# Nanobody variants against the nitrite reductase small subunit

The nanobody covers a loop-rich surface on the small subunit of nitrite reductase (NAD(P)H) from Gammaproteobacteria. The site takes in the target's N-terminal segment, several neighbouring loops and the end of its C-terminal strand. All structures and binding effects described here come from computation, and only experiments could confirm them.

Target sequence: MTHSTTWTTVCSQNDLVPNSGICALVKDVQIALFYVEKEQDVFAIANHDPFSQANVLSRGLIGSKGDDLFVASPVYKQHFCLKSGRCLDDENTHIQSWPAQIKNGEVQVLF

Starting nanobody: EVQLVESGGGLVQPGRSLTLSCAASGFDVIFIRMGWYRQAPGKQRELVAAIIGSYTDYADSVKGRFTISRDNAKNSIYLQMNSLRPEDTALYYCAKFLPYAVDLDDPGSVDYWGQGTQVTVSS

Co-folded model of the target and the binder:
């Protein structure tokens, strides 16, 4: 691969809030980071909600439906899959997502 | 529905410049990784440039000559092509990447393609 996404540190592991979202700014992109304690996993999606046109998804509520982990937007309650960025309520809407990990105390996204 | 509409291609002499435009609808370009690919006759599609936020990446063959940019108000991306060479002759495609794309050289990383705009560089 000559051109690929790369692991980029976005914050410290200590900045994560269990079962909640925080927002990080990476190269002018607002990334909503969610730590799901039961899964011991961190997830990264765009913070911008295309339905409300506001940067609010880090303030949303985390939930699950079957195998899908999602965040519900605090404004109009659309559900976004934490892994893929797909809107579960509208098949034609996707937001940016990033693979994310915690490595050596750092939260990283594949940016 | 997602649509990508390219424009700005044409026939130009070597050393000249062109600006390609891609108007997007159905999503906001600011929040999604976008790019330009090109396909020369008999060749596979190859990545030319990619953009997300303020981050840009370019094929080695175009570095220093081409610039990708974004205009959020027009929901569009652009490719400024300077110092054009005959080997830049190709059909140029606007691309919206899959949200979780990893290998940007792989056309399989692309979610939606435009129809393409032809650039021909010839004396």
């Amino acid at each position: 691969m000559t051109h690929s996404t790369t692991w980029t540190t976005v914050c410290s592991q200590n900045d994560l809030v269990p079962n909640s979202g925080i927002c990080a700014l990476v190269k002018d992109v607002q990334i909503a980071l969610f730590y799901v304690e039961k899964e011991q996993d961190v997830f990264a999606i765009a913070n911008h909600d295309p339905f409300s046109q506001a940067n609010v998804l880090s303030r949303g509520l985390i939930g699950s439906k079957g195998d899908d982990l999602f965040v519900a937007s605090p404004v109009y309650k659309q559900h976004f899959c934490l892994k893929s960025g797909r809107c579960l309520d509208d098949e034609n809407t996707h937001i940016q997502s990033w693979p994310a990990q915690i490595k050596n105390g750092e939260v990283q996204v594949l940016f | 529905e997602v649509q990508l509409v390219e424009s700005g291609g044409g026939l130009v002499q070597p050393g000249r410049s062109l600006t390609l435009s891609c108007a997007a609808s159905g999503f906001d370009v600011i929040f999604i990784r976008m790019g330009w690919y090109r396909q020369a006759p008999g060749k596979q599609r190859e990545l030319v440039a990619a953009i997300i936020g303020s981050y840009t990446d370019y094929a080695d063959s175009v570095k220093g000559r081409f610039t990708i940019s974004r205009d959020n108000a027009k929901n569009s991306i652009y490719l400024q092509m300077n110092s054009l060479r005959p080997e830049d002759t190709a059909l140029y495609y606007c691309a919206k990447f899959l949200p979780y794309a990893v290998d940007l050289d792989d056309p399989g990383s692309v979610d939606y393609w435009g129809q393409g705009t032809q650039v021909t560089v010839s004396s």

Residues are numbered sequentially along each chain, without an antibody numbering scheme. Each variant is made from the reference, meaning the best design so far, and compared with it. The starting nanobody is the first reference.

## 1. Pro99 to Gly

Pro99 in CDR3 rests against target His94 and Gln96, and its backbone hydrogen-bonds to the latter. Glycine here is predicted to weaken binding greatly. The variant has no reliably modelled complex, but removing the proline ring may loosen a loop that needs to hold its shape.

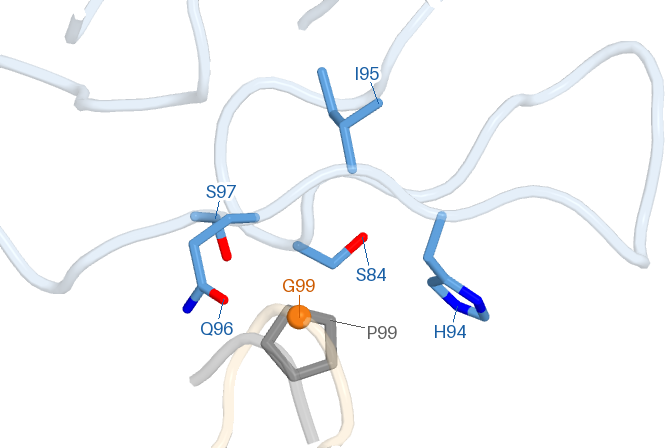
Pro99 to Gly, with the old side chain in gray, the new residue in orange and target residues, including His94 and Gln96, in blue. Only one of the repeated predictions is pictured each time, with dashes for its possible hydrogen bonds; the text follows the consensus of the predictions, so the two can differ.

## 2. Tyr100 to Asn

Tyr100 in CDR3 only grazes target Ser84, Gln96 and Ser97. With asparagine, predicted affinity rises, and this variant becomes the reference.

Asn100 keeps just a light contact with target Ser97. The binder also loses the hydrogen bond from its Arg33 backbone to target Gln96, and the packing of Ile52 against target Trp98. These contacts do not explain the gain, though a small polar group may suit the position better than a poorly buried ring.

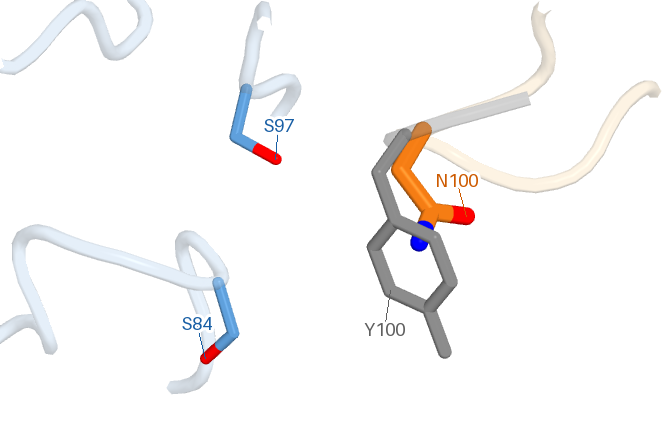
Tyr100 to Asn, beside target Ser84 and Ser97.

## 3. Asp57 to Tyr

In the reference, Asp57 of CDR2 lightly touches target His3. The tyrosine variant is expected to be a much weaker binder. Its placement on the target is uncertain; possibly the ring crowds the target's N-terminal segment, or the lost negative charge matters.

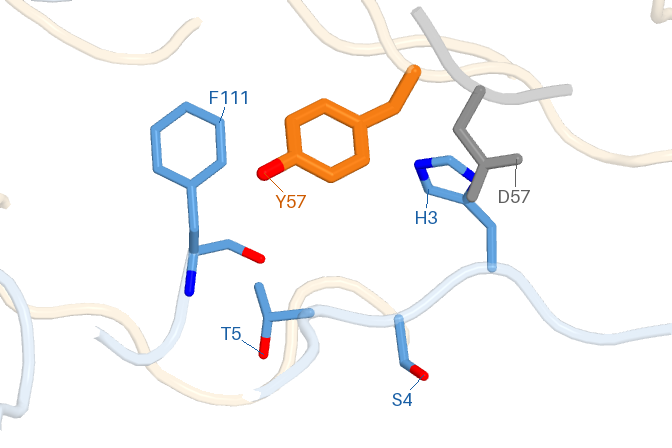
Asp57 to Tyr, with target His3, Ser4, Thr5 and Phe111.

## 4. Phe31 to Ile

Phe31 in CDR1 lies against target His48. Predicted binding is reduced with isoleucine, which contacts target Ala46 instead. Binder Asp57 and Ala101 gain contacts with the target's N-terminal segment, but Tyr55 leaves target Phe111 and Pro99 loses its hold on target His94 and Gln96. The shorter, branched side chain may change how the nanobody sits.

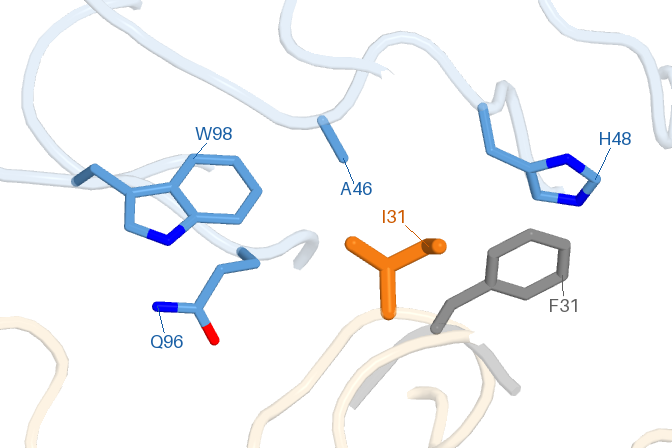
Phe31 to Ile, among target Ala46, His48, Gln96 and Trp98.

## 5. Ala101 to Leu

Ala101 in CDR3 makes marginal contact with target Thr5. Predicted affinity falls sharply with leucine, and no dependable binding arrangement emerges. A larger side chain may be incompatible with the bound shape of CDR3.

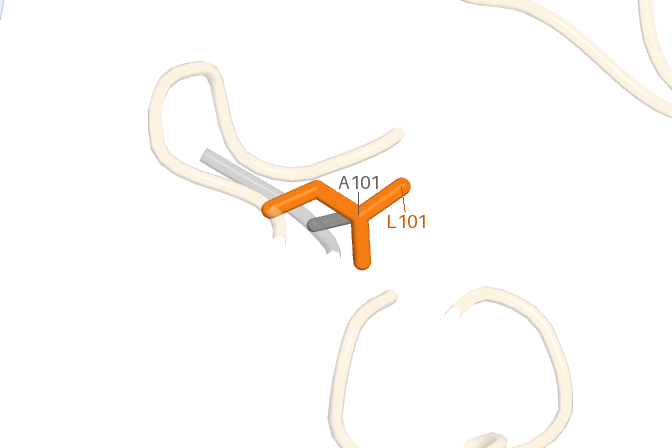
Ala101 to Leu, with no target residue close enough to be drawn.

## 6. Ile32 to Pro

Ile32 in CDR1 just reaches target Gln96. Proline leaves predicted binding essentially unchanged, so the reference keeps isoleucine.

Pro32 makes the same faint contact. Binder Phe31 gains packing against target Val29, Ala46 and Gln96, while Ser54 loses side-chain hydrogen bonds to target Lys27 and Asp28, and Tyr55 leaves target Phe111. The gains and losses may cancel.

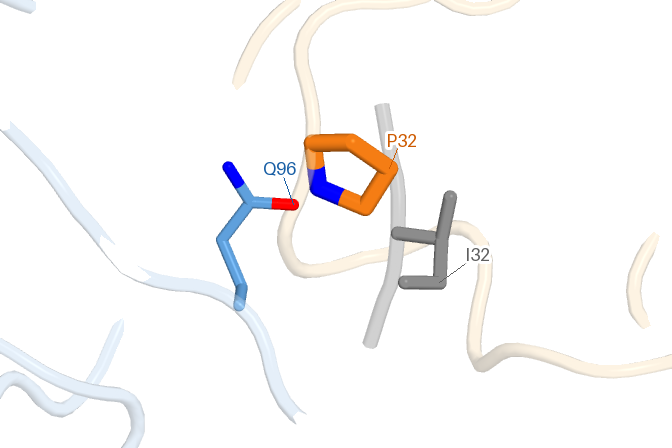
Ile32 to Pro, next to target Gln96.

## 7. Ala59 to Leu

Ala59 in CDR2 brushes target His3. The leucine variant is predicted to bind far more weakly. Leu59 reaches target Met1, and binder Arg33, Ile52 and Asp57 gain contacts. However, target His3 loses its packing with binder Leu47 and Asp105, and its side-chain hydrogen bond with Asp105. The added bulk probably disturbs the way the binder holds this histidine.

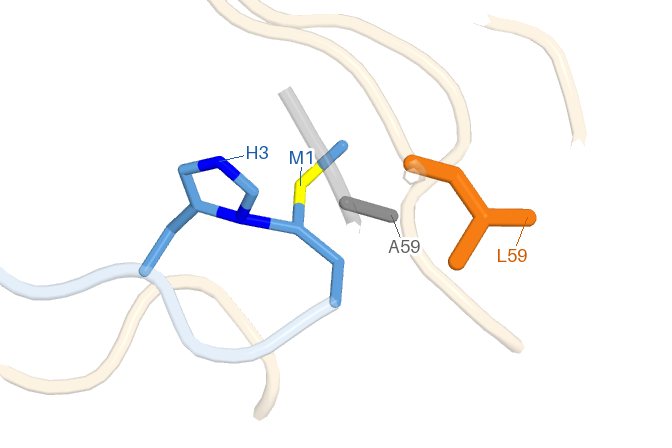
Ala59 to Leu, near target Met1 and His3.

## 8. Ala101 to Lys

This mutation puts a long, charged side chain in CDR3 where alanine skims target Thr5. It is predicted to weaken binding. Lys101 finds no stable partner, and the backbone pairing of binder Val102 with target Thr5 and of binder Leu104 with target His3 is lost. So is the hydrogen bond from Asp105 to that histidine's side chain. As with leucine, extra size seems to distort the loop.

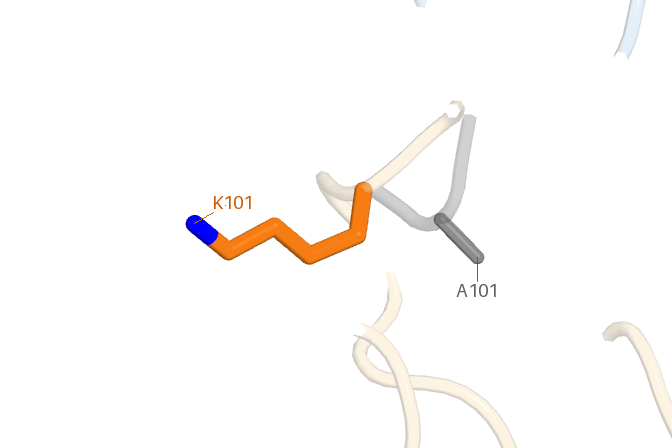
Ala101 to Lys, with no target residue near enough to show.

## 9. Arg33 to Ser

Arg33 in CDR1 has glancing contacts with target Thr5, Gln96, Trp98 and Phe111. Predicted binding is greatly reduced with serine, and the variant cannot be placed reliably. The long arginine may fill space between these target segments or support the binder's own loops.

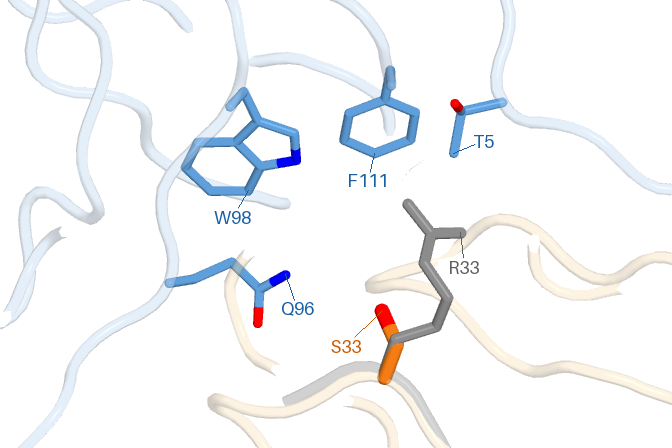
Arg33 to Ser, laid onto the reference pose, with target Thr5, Gln96, Trp98 and Phe111.

## 10. Arg33 to Gln

Glutamine, longer than serine and uncharged, replaces the same arginine near target Thr5, Gln96, Trp98 and Phe111. Predicted affinity again falls steeply, with no well-defined complex. Together, the two variants suggest that the position needs arginine's reach, its charge or both.

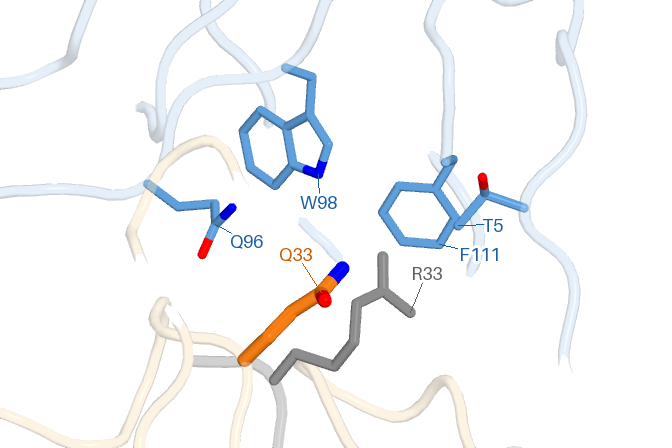
Arg33 to Gln, with target Thr5, Gln96, Trp98 and Phe111.

## 11. Gly53 to Phe

Gly53 in CDR2 sits in light contact with target Lys27 and Val29. With phenylalanine, the nanobody is expected to be a far weaker binder. Its bound position is unresolved, and the ring may simply have no room at this turn.

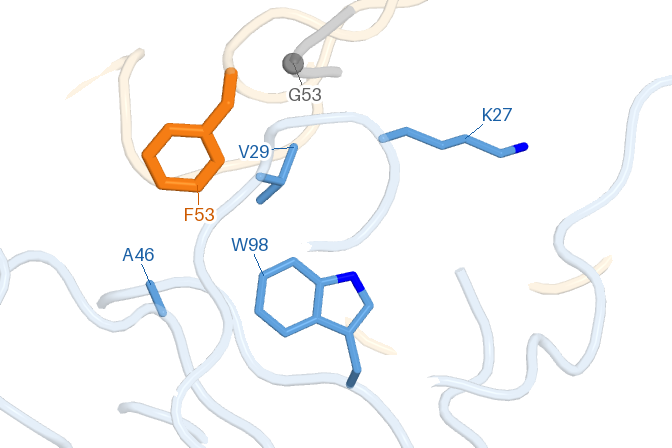
Gly53 to Phe, among target Lys27, Val29, Ala46 and Trp98.

## 12. Gly53 to Ser

Serine adds a small polar side chain to the same glycine beside target Lys27 and Val29. This too is predicted to weaken binding severely, and it yields no trustworthy complex. The space may be very tight, or the turn may need backbone angles that favor glycine.

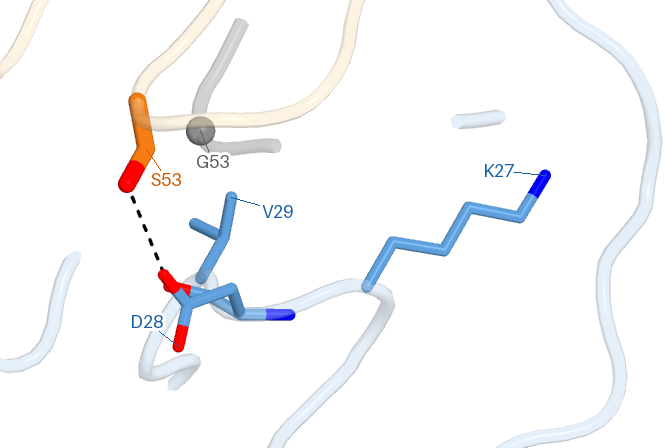
Gly53 to Ser, beside target Lys27, Asp28 and Val29.

## 13. Asp105 to Tyr

Asp105 in CDR3 lies against target His3 and hydrogen-bonds to both its backbone and its side chain. The tyrosine variant is predicted to bind much more weakly.

Tyr105 spreads over target Thr2, His3 and Ser4 without those bonds, and binder Leu104 gains contact with target Ser4. Binder Leu47 and Tyr58 lose contacts with target His3, and Val102 loses its backbone pairing with target Thr5. Broader packing apparently cannot replace this polar network.

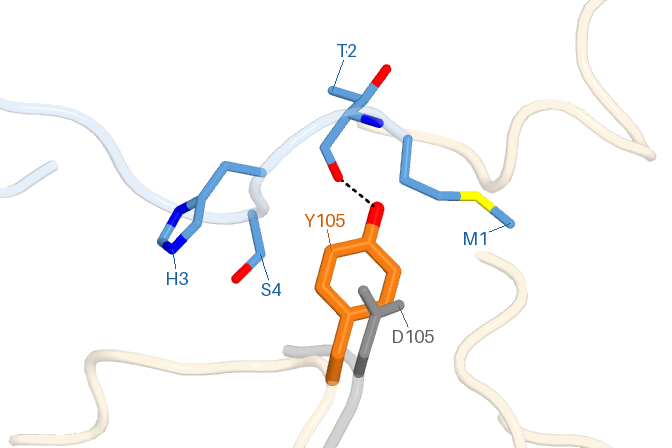
Asp105 to Tyr, along target Met1, Thr2, His3 and Ser4.

## 14. Pro99 to Ser

In the reference, Pro99 of CDR3 contacts target His94, and its backbone hydrogen-bonds to target Gln96 and Ser97. Serine brings a large fall in predicted affinity. Ser99 only packs against target Ser97, and binder Ser54 loses its backbone pairing with target Lys27, although binder Glu1, Ile32 and Arg33 gain contacts. As the glycine variant also suggests, proline's rigidity probably positions this part of CDR3.

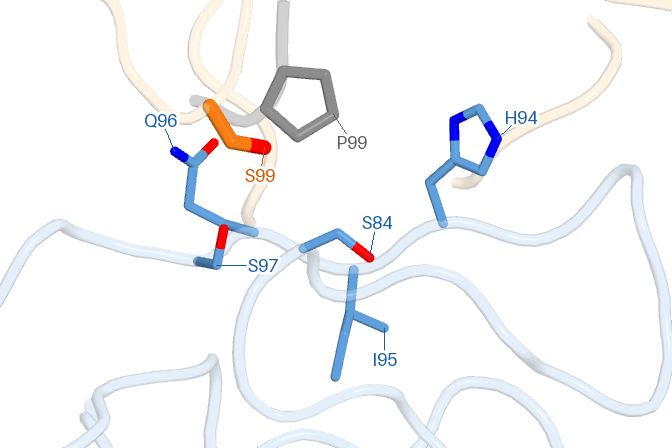
Pro99 to Ser, with target Ser84 and His94 through Ser97.

## 15. Gly53 to Ala

Alanine adds only a methyl group where Gly53 of CDR2 approaches target Lys27 and Val29. Predicted binding is strongly reduced. Ala53 grazes target Val29, while neighbouring Ser54 loses its hydrogen bonds to the backbone of target Lys27 and its packing against target Asp28. New contacts from binder Asp57 and Ala101 do not compensate. Even a minimal side chain seems to displace this turn.

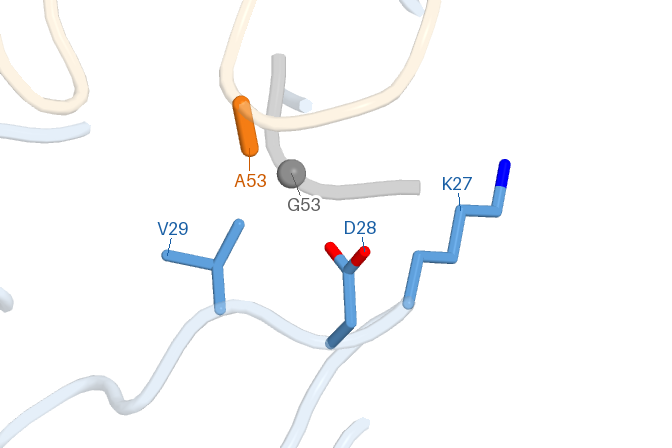
Gly53 to Ala, beside target Lys27, Asp28 and Val29.

## 16. Ile32 to Trp

Tryptophan places a large aromatic group in CDR1, where isoleucine only brushes target Gln96. The mutation is predicted to strengthen binding, and the variant becomes the reference.

Trp32 packs across target His94, Ile95 and Gln96. Binder Tyr55 leaves target Phe111 and Pro99 loses its backbone pairing with target Ser97, but the broad indole ring probably covers enough of the loop to outweigh these losses.

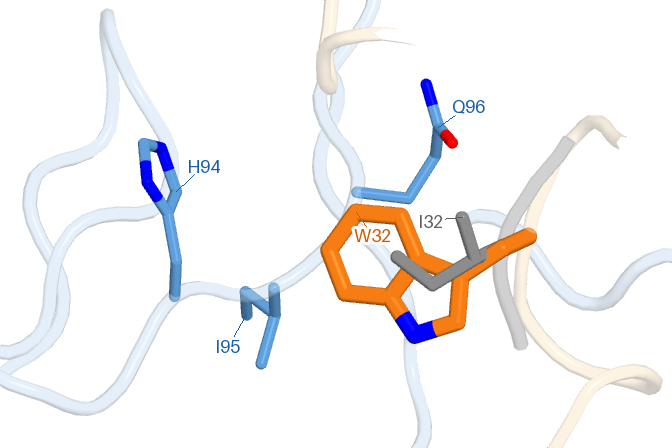
Ile32 to Trp, against target His94, Ile95 and Gln96.

## The best design and what the target favors

The best design carries Tyr100 to Asn and Ile32 to Trp. It is predicted to bind far more tightly than the starting nanobody, and its interface is modelled with confidence.

Final sequence: EVQLVESGGGLVQPGRSLTLSCAASGFDVIFWRMGWYRQAPGKQRELVAAIIGSYTDYADSVKGRFTISRDNAKNSIYLQMNSLRPEDTALYYCAKFLPNAVDLDDPGSVDYWGQGTQVTVSS

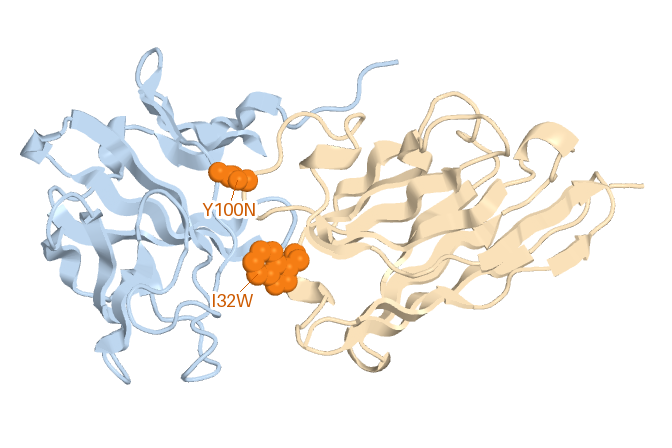
The whole final complex, with the target in pale blue, the binder in pale orange and the side chains of binder Trp32 and Asn100 as orange spheres.

The predictions favor a binder that holds the target's N-terminal segment through hydrogen bonds. Binder Val102 and Leu104 pair with its backbone, while Asp105, Leu47 and the Tyr58 backbone gather around target His3. Alanine at binder positions 59 and 101 and aspartate at 57 and 105 are preferred to the bulkier residues tried.

At the target's His94 to Gln96 loop, the predictions favor a broad aromatic side chain at binder position 32 and a rigid proline at 99, with the smaller, polar asparagine at 100. Nearby, they favor keeping binder Phe31 against target His48 and the long, charged Arg33. In CDR2, glycine at 53 appears to let Ser54 bond to the backbone of target Lys27.

The changes to avoid, according to the predictions, are adding a side chain at binder position 53, shortening Arg33, loosening Pro99 and trading hydrogen bonds around target His3 for bulk. Light contact alone does not mark a position as free to change, since such a residue may support the contacts of its neighbours.